# Editing a nanobody against a Salinisphaera nucleotidyltransferase

The target is a nucleotidyltransferase family protein from unclassified Salinisphaera.

Target sequence: MIRADYNPYMHALIENNRRAIAELCRRHRVHRLEVFGSLLRDDFDARDSDVDLIVEFEQDAAHSFENYLALKESLEHLFERSVDLIEPRTIRNRRLRHYIEQSKSSVYDAA

Starting nanobody, numbered sequentially along its chain: DVQLQASGGGSVQAGGSLRLSCVASQNVSLRYSAGWYRQVPGSQRERVALIGRYITAYAGSVEGRFTISRDNAKNSIYLQMNNLKPEDSAVYYCRAYTRRVYWGQGTQVTVSS

The two are predicted to dock like this:
Amino acid sequence: MIRADYNPYMHALIENNRRAIAELCRRHRVHRLEVFGSLLRDDFDARDSDVDLIVEFEQDAAHSFENYLALKESLEHLFERSVDLIEPRTIRNRRLRHYIEQSKSSVYDAA
Amino acid sequence: DVQLQASGGGSVQAGGSLRLSCVASQNVSLRYSAGWYRQVPGSQRERVALIGRYITAYAGSVEGRFTISRDNAKNSIYLQMNNLKPEDSAVYYCRAYTRRVYWGQGTQVTVSS
Repeated sequence: MIRADYNPYMHALIENNRRAIAELCRRHRVHRLEVFGSLLRDDFDARDSDVDLIVEFEQDAAHSFENYLALKESLEHLFERSVDLIEPRTIRNRRLRHYIEQSKSSVYDAA
Repeated sequence: DVQLQASGGGSVQAGGSLRLSCVASQNVSLRYSAGWYRQVPGSQRERVALIGRYITAYAGSVEGRFTISRDNAKNSIYLQMNNLKPEDSAVYYCRAYTRRVYWGQGTQVTVSS
């Protein structure tokens, strides 16, 4: 089902894979995962577009680069495309940070 | 043959600098998520830096010392490594995803104390 406030392609990528995404997030100790950007709006090229994700890991986990990479590669495998997996605190550009806050949508939250 | 060519490694004393380059063939694009990784023999590979369309991210151990950049016209990414430490000694690999993962062959960085 496509909702009026969702990009149809992003909706399909997320909804068709929601169980797998949740499993990966639990395995890699993700607290919150969000998608941002104009992934599937007017100018999307399905073969070339990245999936842009914001990840917050559980506080007690060392955010090991190895764990981060394993999650990123698993998501790239799952989505069959490049994934930008970004922690909010590593974004240096203030204008980009603002854009992300205005466009992000929830994918996973640990309960 | 070689889809990603990494170069620029070498030997340097602690506190020194090196700049790594990774050039992709025409069949591989570096305009998507790409990055630098490193491996010490007997250890797991680790990510050093990521560059996406709008984003850069770094391992905590190199933040503030290393800078990743990209030149789309030359289909290349770079890693400027400043204030090098002996623990930065490793083989450095570039990685890109264009329909599948591609790895460069690696370039050795050796930092002596």

All structures and outcomes here are computed predictions, and none comes from an experiment.

## Step 1: glycine in place of Ser33, tyrosine in place of Arg53

How do these edits to the binder's CDR1 and CDR2 loops fare?

The variant ranks far worse than the start and cannot be placed confidently. Ser33 had hydrogen-bonded to target Lys72 and Asp84, while Arg53 only grazed the surface. Losing the serine hydroxyl is a plausible cause, though the edits are not separated.

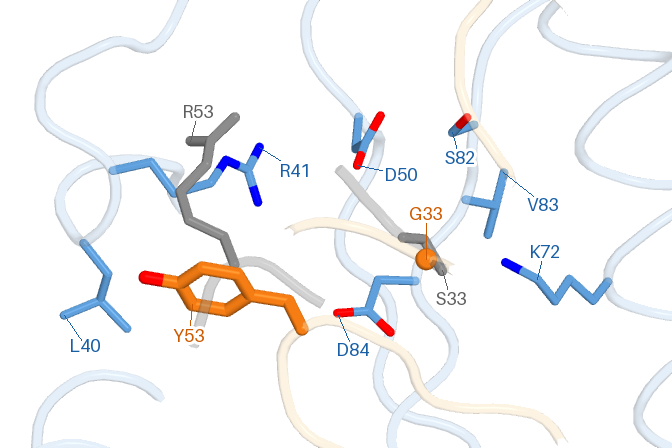
Gly33 and Tyr53 near target Lys72 and Asp84, with old side chains gray, new ones orange and target residues blue. Only one of the repeated predictions is pictured each time, with dashes for its possible hydrogen bonds; some don't hold up in repeat predictions, and the text doesn't count them.

## Step 2: lysine in place of both Tyr97 and Arg99

Do two lysines suit CDR3?

They come out behind in the prediction, with no reliable placement. Tyr97 had rested against target Glu76 and Glu80 through Ser82, hydrogen-bonding to the Arg81 backbone. Binder Arg99 had no steady partner, but either edit could be responsible.

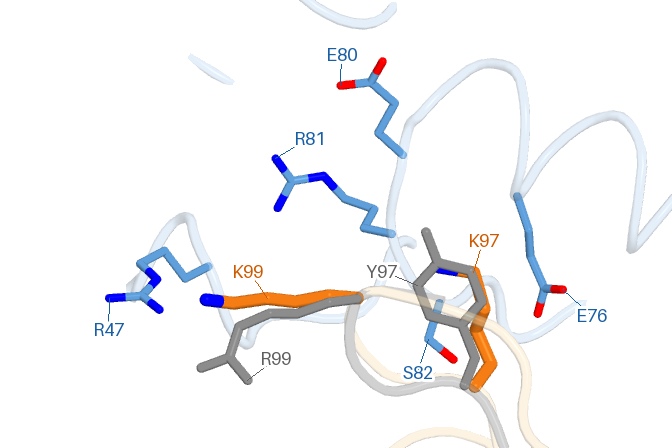
Lys97 and Lys99, overlaid on the earlier pose, near target Arg47, Glu76 and Arg81.

## Step 3: alanine in place of Ser33, phenylalanine in place of Tyr97

What happens when CDR1 and CDR3 each shed a hydroxyl?

The design is far inferior by the score, and its position becomes uncertain. Neither new side chain can hydrogen-bond, so lost links to target Lys72, Asp84 or the Arg81 backbone may be to blame.

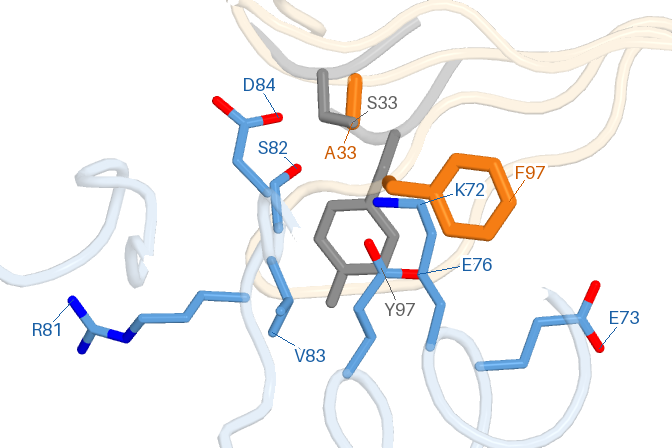
Ala33 and Phe97 with target Lys72, Arg81 and Asp84.

## Step 4: glutamine in place of Arg99

What does a neutral side chain do at this CDR3 position?

It ranks worse and leaves the binding mode unresolved. Arg99 had no consistent contact with the target, so the contacts do not explain this.

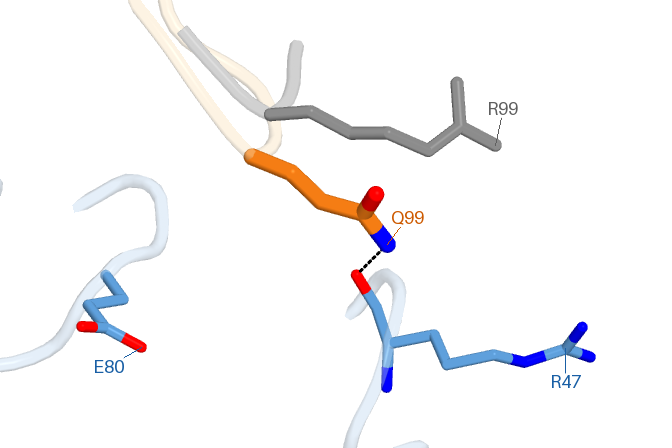
Gln99 beside target Arg47 and Glu80.

## Step 5: histidine in place of Tyr32, valine in place of Leu50

How do smaller side chains in CDR1 and CDR2 compare with the start?

They come out ahead in the prediction, and this becomes the running best. Tyr32 lay against target Asp48 and Asp50, whereas His32 hydrogen-bonds to Asp50 and touches Ser82. Val50 meets target Leu69, a hydrophobic match, where leucine only brushed Tyr68 and Lys72.

The binder also shifts: its Ser33, Tyr37 and Arg47 reach target Glu76, Glu73 and Glu66 respectively, while its Arg95 loses a salt bridge to Glu73. Neither edit can take sole credit.

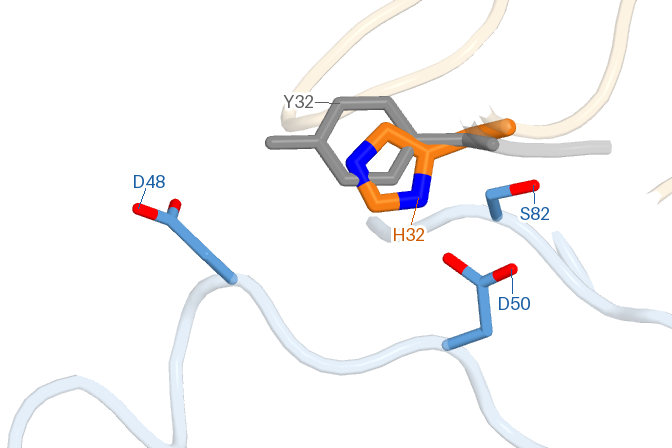
His32 with target Asp48, Asp50 and Ser82.

## Step 6: arginine in place of Tyr97

How does a positive charge compare with this CDR3 ring?

Arginine is predicted to stabilize the complex and is carried forward. It keeps the hydrogen bond to the target's Glu76 backbone and trades contact with Glu80 for Ser82. Binder Arg99 exchanges its salt bridge with target Asp48 for a bond to the Glu80 backbone. The nearby glutamates may favor a cation, although Arg97 forms no salt bridge.

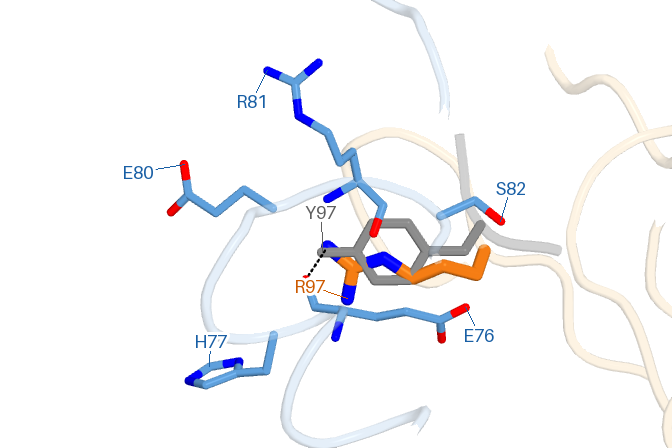
Arg97 with target Glu76, Glu80, Arg81 and Ser82.

## Step 7: methionine in place of Ala59, tyrosine in place of Arg97

What if the tyrosine returns alongside a longer CDR2 side chain?

The result ranks worse than the running best. Met59 touches target Phe65 just as alanine did, and Tyr97 resumes its earlier contacts. Given step 6, the reversal probably contributes.

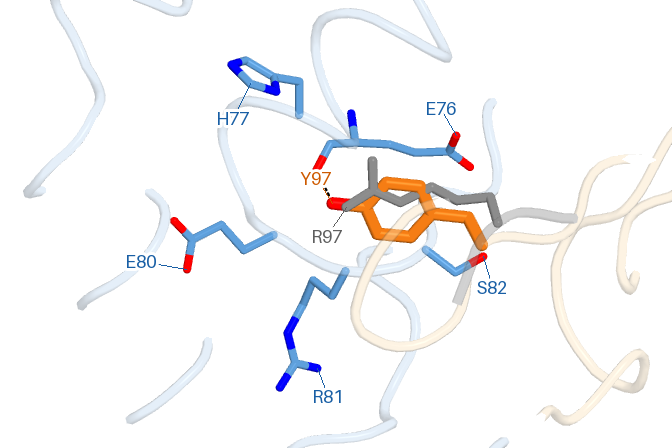
Tyr97 with target Glu76, Glu80 and Arg81.

## Step 8: leucine in place of His32, asparagine in place of Arg95

Which way do these CDR1 and CDR3 edits move the prediction?

They are predicted to destabilize the complex. Leu32 still touches target Asp50 and Ser82 but loses the hydrogen bond to the aspartate. The shorter Asn95 no longer reaches target Glu73. Either loss could matter.

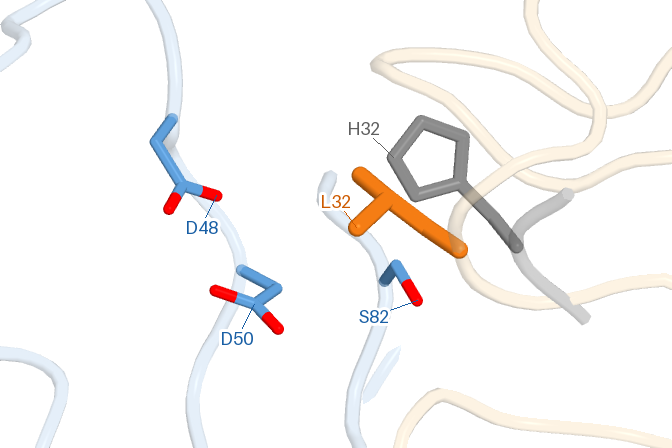
Leu32 with target Asp48, Asp50 and Ser82.

## Step 9: tyrosine in place of Arg53, lysine in place of Arg97

What comes of replacing an arginine in both CDR2 and CDR3?

The ranking is about level, and the running best stays. Tyr53 reaches target Arg41 and hydrogen-bonds to Asp42, while Lys97 loses touch with target Ser82. Binder Arg99 also loses its bonds to the target backbone, so gains and losses may cancel.

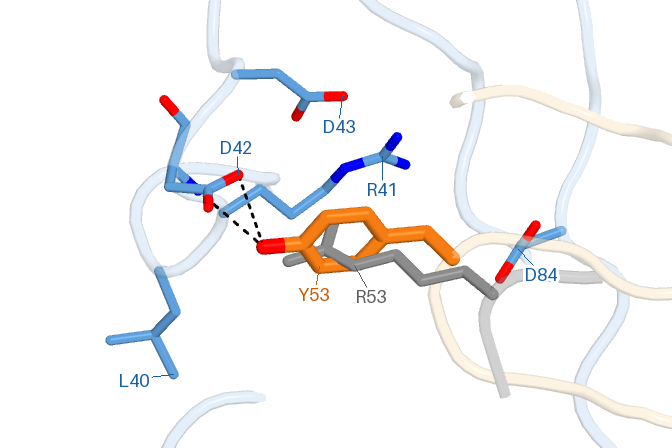
Tyr53 with target Arg41, Asp42 and Asp84.

## Step 10: leucine in place of both Ser33 and Thr98

How do hydrophobic replacements fare in CDR1 and CDR3?

They come out far behind in the prediction, without a dependable pose. Ser33 had hydrogen-bonded to target Lys72 and Glu76, whereas Thr98 scarcely met the target. A bulky nonpolar group probably fits poorly beside those two charges.

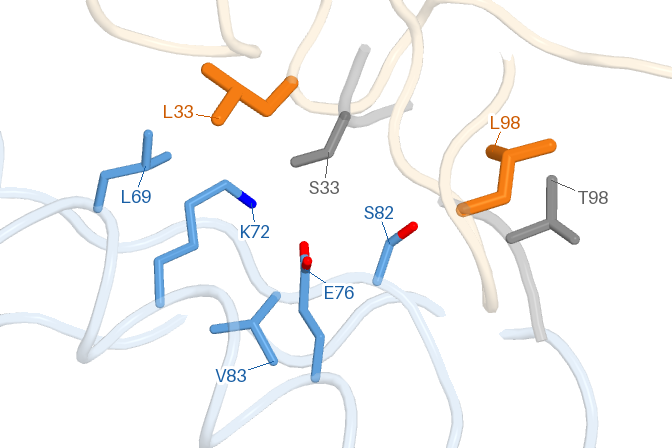
Leu33 and Leu98 with target Lys72, Glu76 and Ser82.

## Step 11: lysine in place of Arg53, proline in place of Tyr54

What do these neighboring CDR2 edits do?

The pair ranks far worse. Lys53 gains a salt bridge to target Asp50, but Pro54 keeps only Ile86 of the tyrosine's target partners, losing Asp84 and Leu96. Proline restricts the backbone and lacks an amide hydrogen, which may hinder its fit against this target strand.

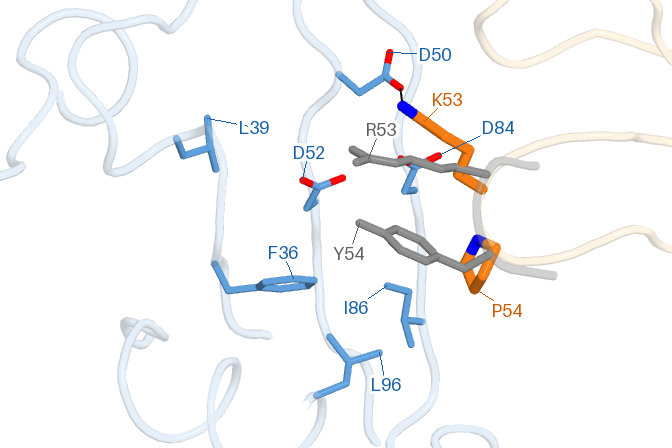
Lys53 and Pro54 with target Asp50, Asp84, Ile86 and Leu96.

## Step 12: asparagine in place of Ser33, leucine in place of Val50

Does a little more bulk suit CDR1 and CDR2?

This variant is inferior by the score. Asn33 hydrogen-bonds to target Lys72, Ser82 and the Val83 backbone but loses Glu76. Leu50 touches target Lys72 as well as Leu69. The lost glutamate bond, or crowding, may outweigh the additions.

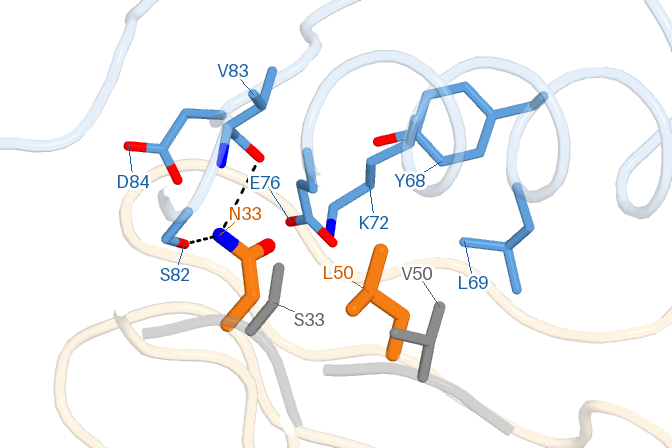
Asn33 and Leu50 with target Leu69, Lys72, Glu76 and Ser82.

## Step 13: isoleucine in place of Ser33, asparagine in place of Tyr58

How does a branched CDR1 residue fare with an amide in CDR2?

The design ranks far worse, and no convincing arrangement emerges. Tyr58 only skimmed target Phe65, so the likelier cause is that isoleucine cannot replace serine's hydrogen bonds to target Lys72 and Glu76.

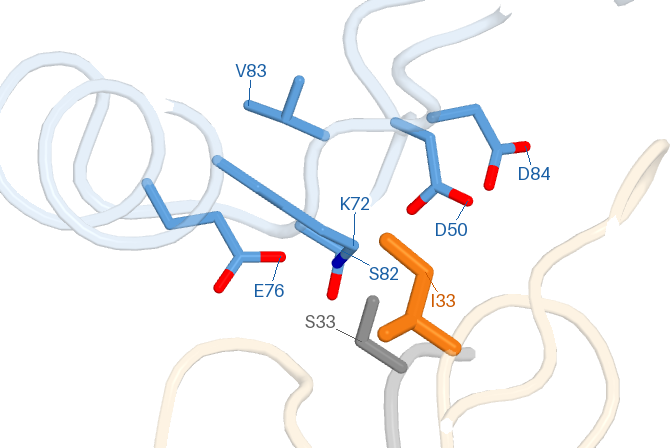
Ile33 with target Lys72, Glu76 and Ser82.

## Step 14: serine in place of His32, asparagine in place of Ser33

What if both CDR1 positions change but stay polar?

The edits come out behind in the prediction. Ser32 preserves the hydrogen bond to target Asp50 but lacks the ring's packing against Asp50 and Ser82. Asn33 again misses target Glu76. Polarity alone seems insufficient here.

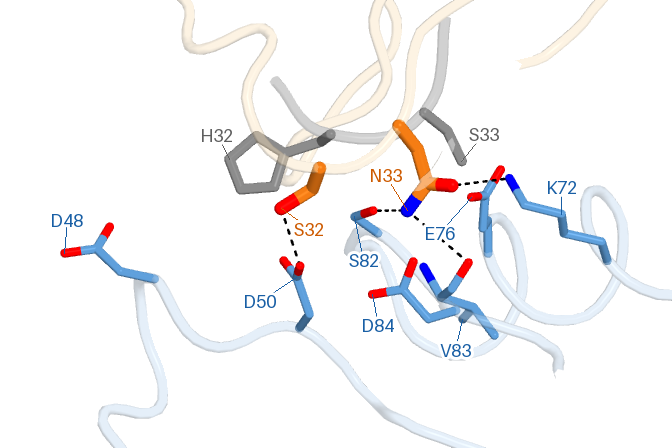
Ser32 and Asn33 with target Asp50, Lys72, Glu76 and Ser82.

## Step 15: leucine in place of Tyr54, alanine in place of Arg95

Where do these aliphatic residues in CDR2 and CDR3 leave the design?

It roughly ties with the running best, and neither edit is kept. Leu54 loses target Leu96 but adds a backbone hydrogen bond to Asp84, while Ala95 gives up target Glu73. Either the lost contacts matter little or the changes offset each other.

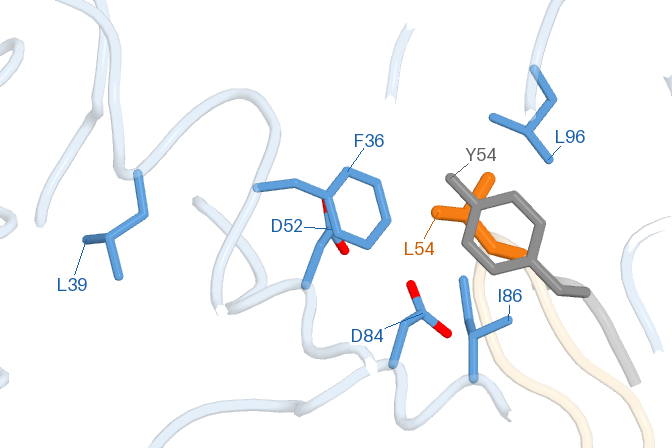
Leu54 with target Asp84, Ile86 and Leu96.

## Step 16: lysine in place of both Tyr54 and Ala57

Do two lysines suit CDR2?

They are superior by the score, and both enter the running best. Lys54 gives up target Leu96 but keeps Ile86, gaining a salt bridge to Asp52 and a backbone hydrogen bond to Asp84. Lys57 retains alanine's contact with target Phe65 and adds Tyr68 and a salt bridge to Glu87. Binder Arg53 also pairs with target Asp50.

Lysine plausibly suits this patch because its carbon chain covers hydrophobic residues while its tip reaches an acid. Each edit's share is unknown.

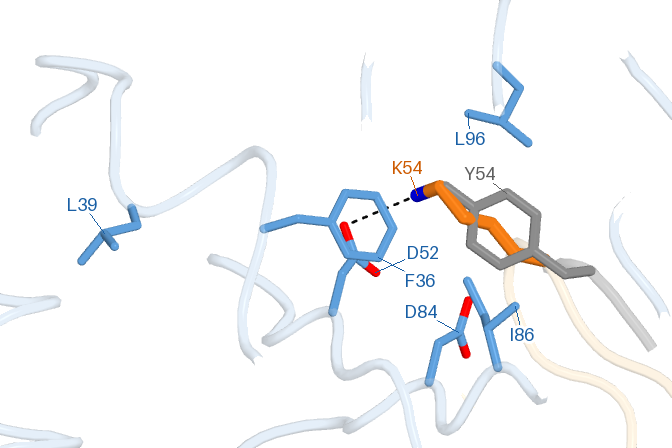
Lys54 with target Asp52, Asp84 and Ile86.

## Step 17: serine in place of His32, leucine in place of Val50

What follows from shrinking a CDR1 residue and enlarging one in CDR2?

The combination is predicted to destabilize the complex and is set aside. Ser32 bonds to target Asp50 without histidine's packing, and Leu50 again adds target Lys72. Binder Ser33 loses its backbone bond to target Ser82, and binder Lys54 its bonds to target Asp52 and Asp84, suggesting that the disturbance spreads.

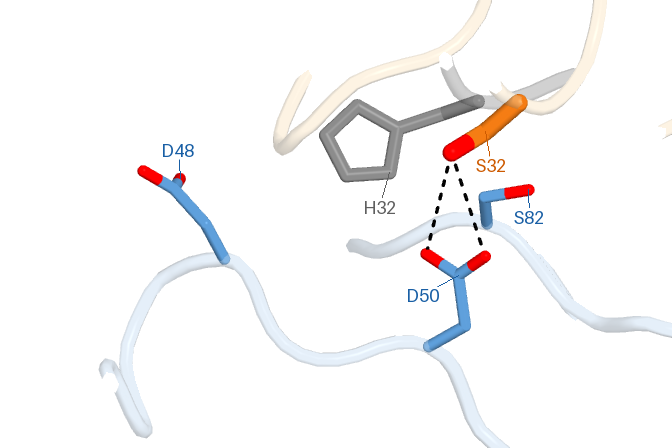
Ser32 with target Asp48, Asp50 and Ser82.

## What this target wants from a binder

The overall best is the step 16 design, which ranks far better than the start and has a confidently predicted interface. It carries His32, Val50, Lys54, Lys57 and Arg97.

Final sequence: DVQLQASGGGSVQAGGSLRLSCVASQNVSLRHSAGWYRQVPGSQRERVAVIGRKITKYAGSVEGRFTISRDNAKNSIYLQMNNLKPEDSAVYYCRARTRRVYWGQGTQVTVSS

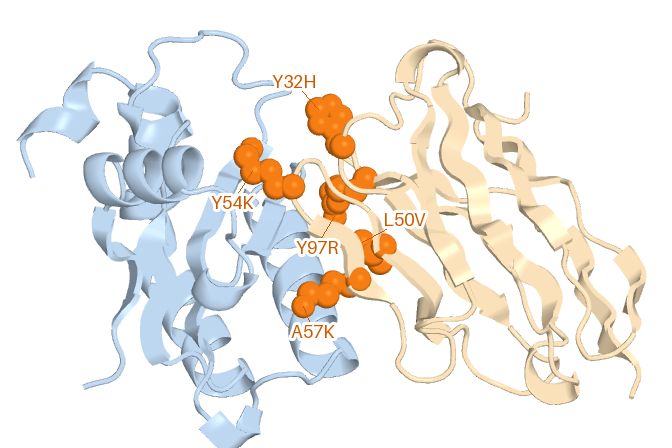
The final complex, with the target pale blue, the binder pale orange and side chains that differ from the start as orange spheres.

The predictions favor a small hydroxyl at binder position 33, where serine hydrogen-bonds to target Lys72, Glu76 and Ser82. Beside it they favor histidine at 32, which both bonds to and rests against target Asp50.

They also favor long, positive side chains facing the target's acids. Binder Arg53, Lys54 and Lys57 pair with target Asp50, Asp52 and Glu87 respectively, and binder Arg97 lies along target Glu76. Binder Arg47 and Arg95 pair with target Glu73, although Arg95, like Arg53, is replaced in one variant without a net cost. Compact nonpolar residues complete the interface, with binder Val50, Ile55 and Ala59 on target Leu69, Ile86 and Phe65.

The predictions argue most strongly against replacing binder Ser33: variants with asparagine rank worse, and those with glycine or nonpolar residues far worse. They also disfavor proline at 54, leucine at 50, serine or leucine at 32, and glutamine at 99. Only the last of these is tested alone, so the other cautions are inferred from paired edits.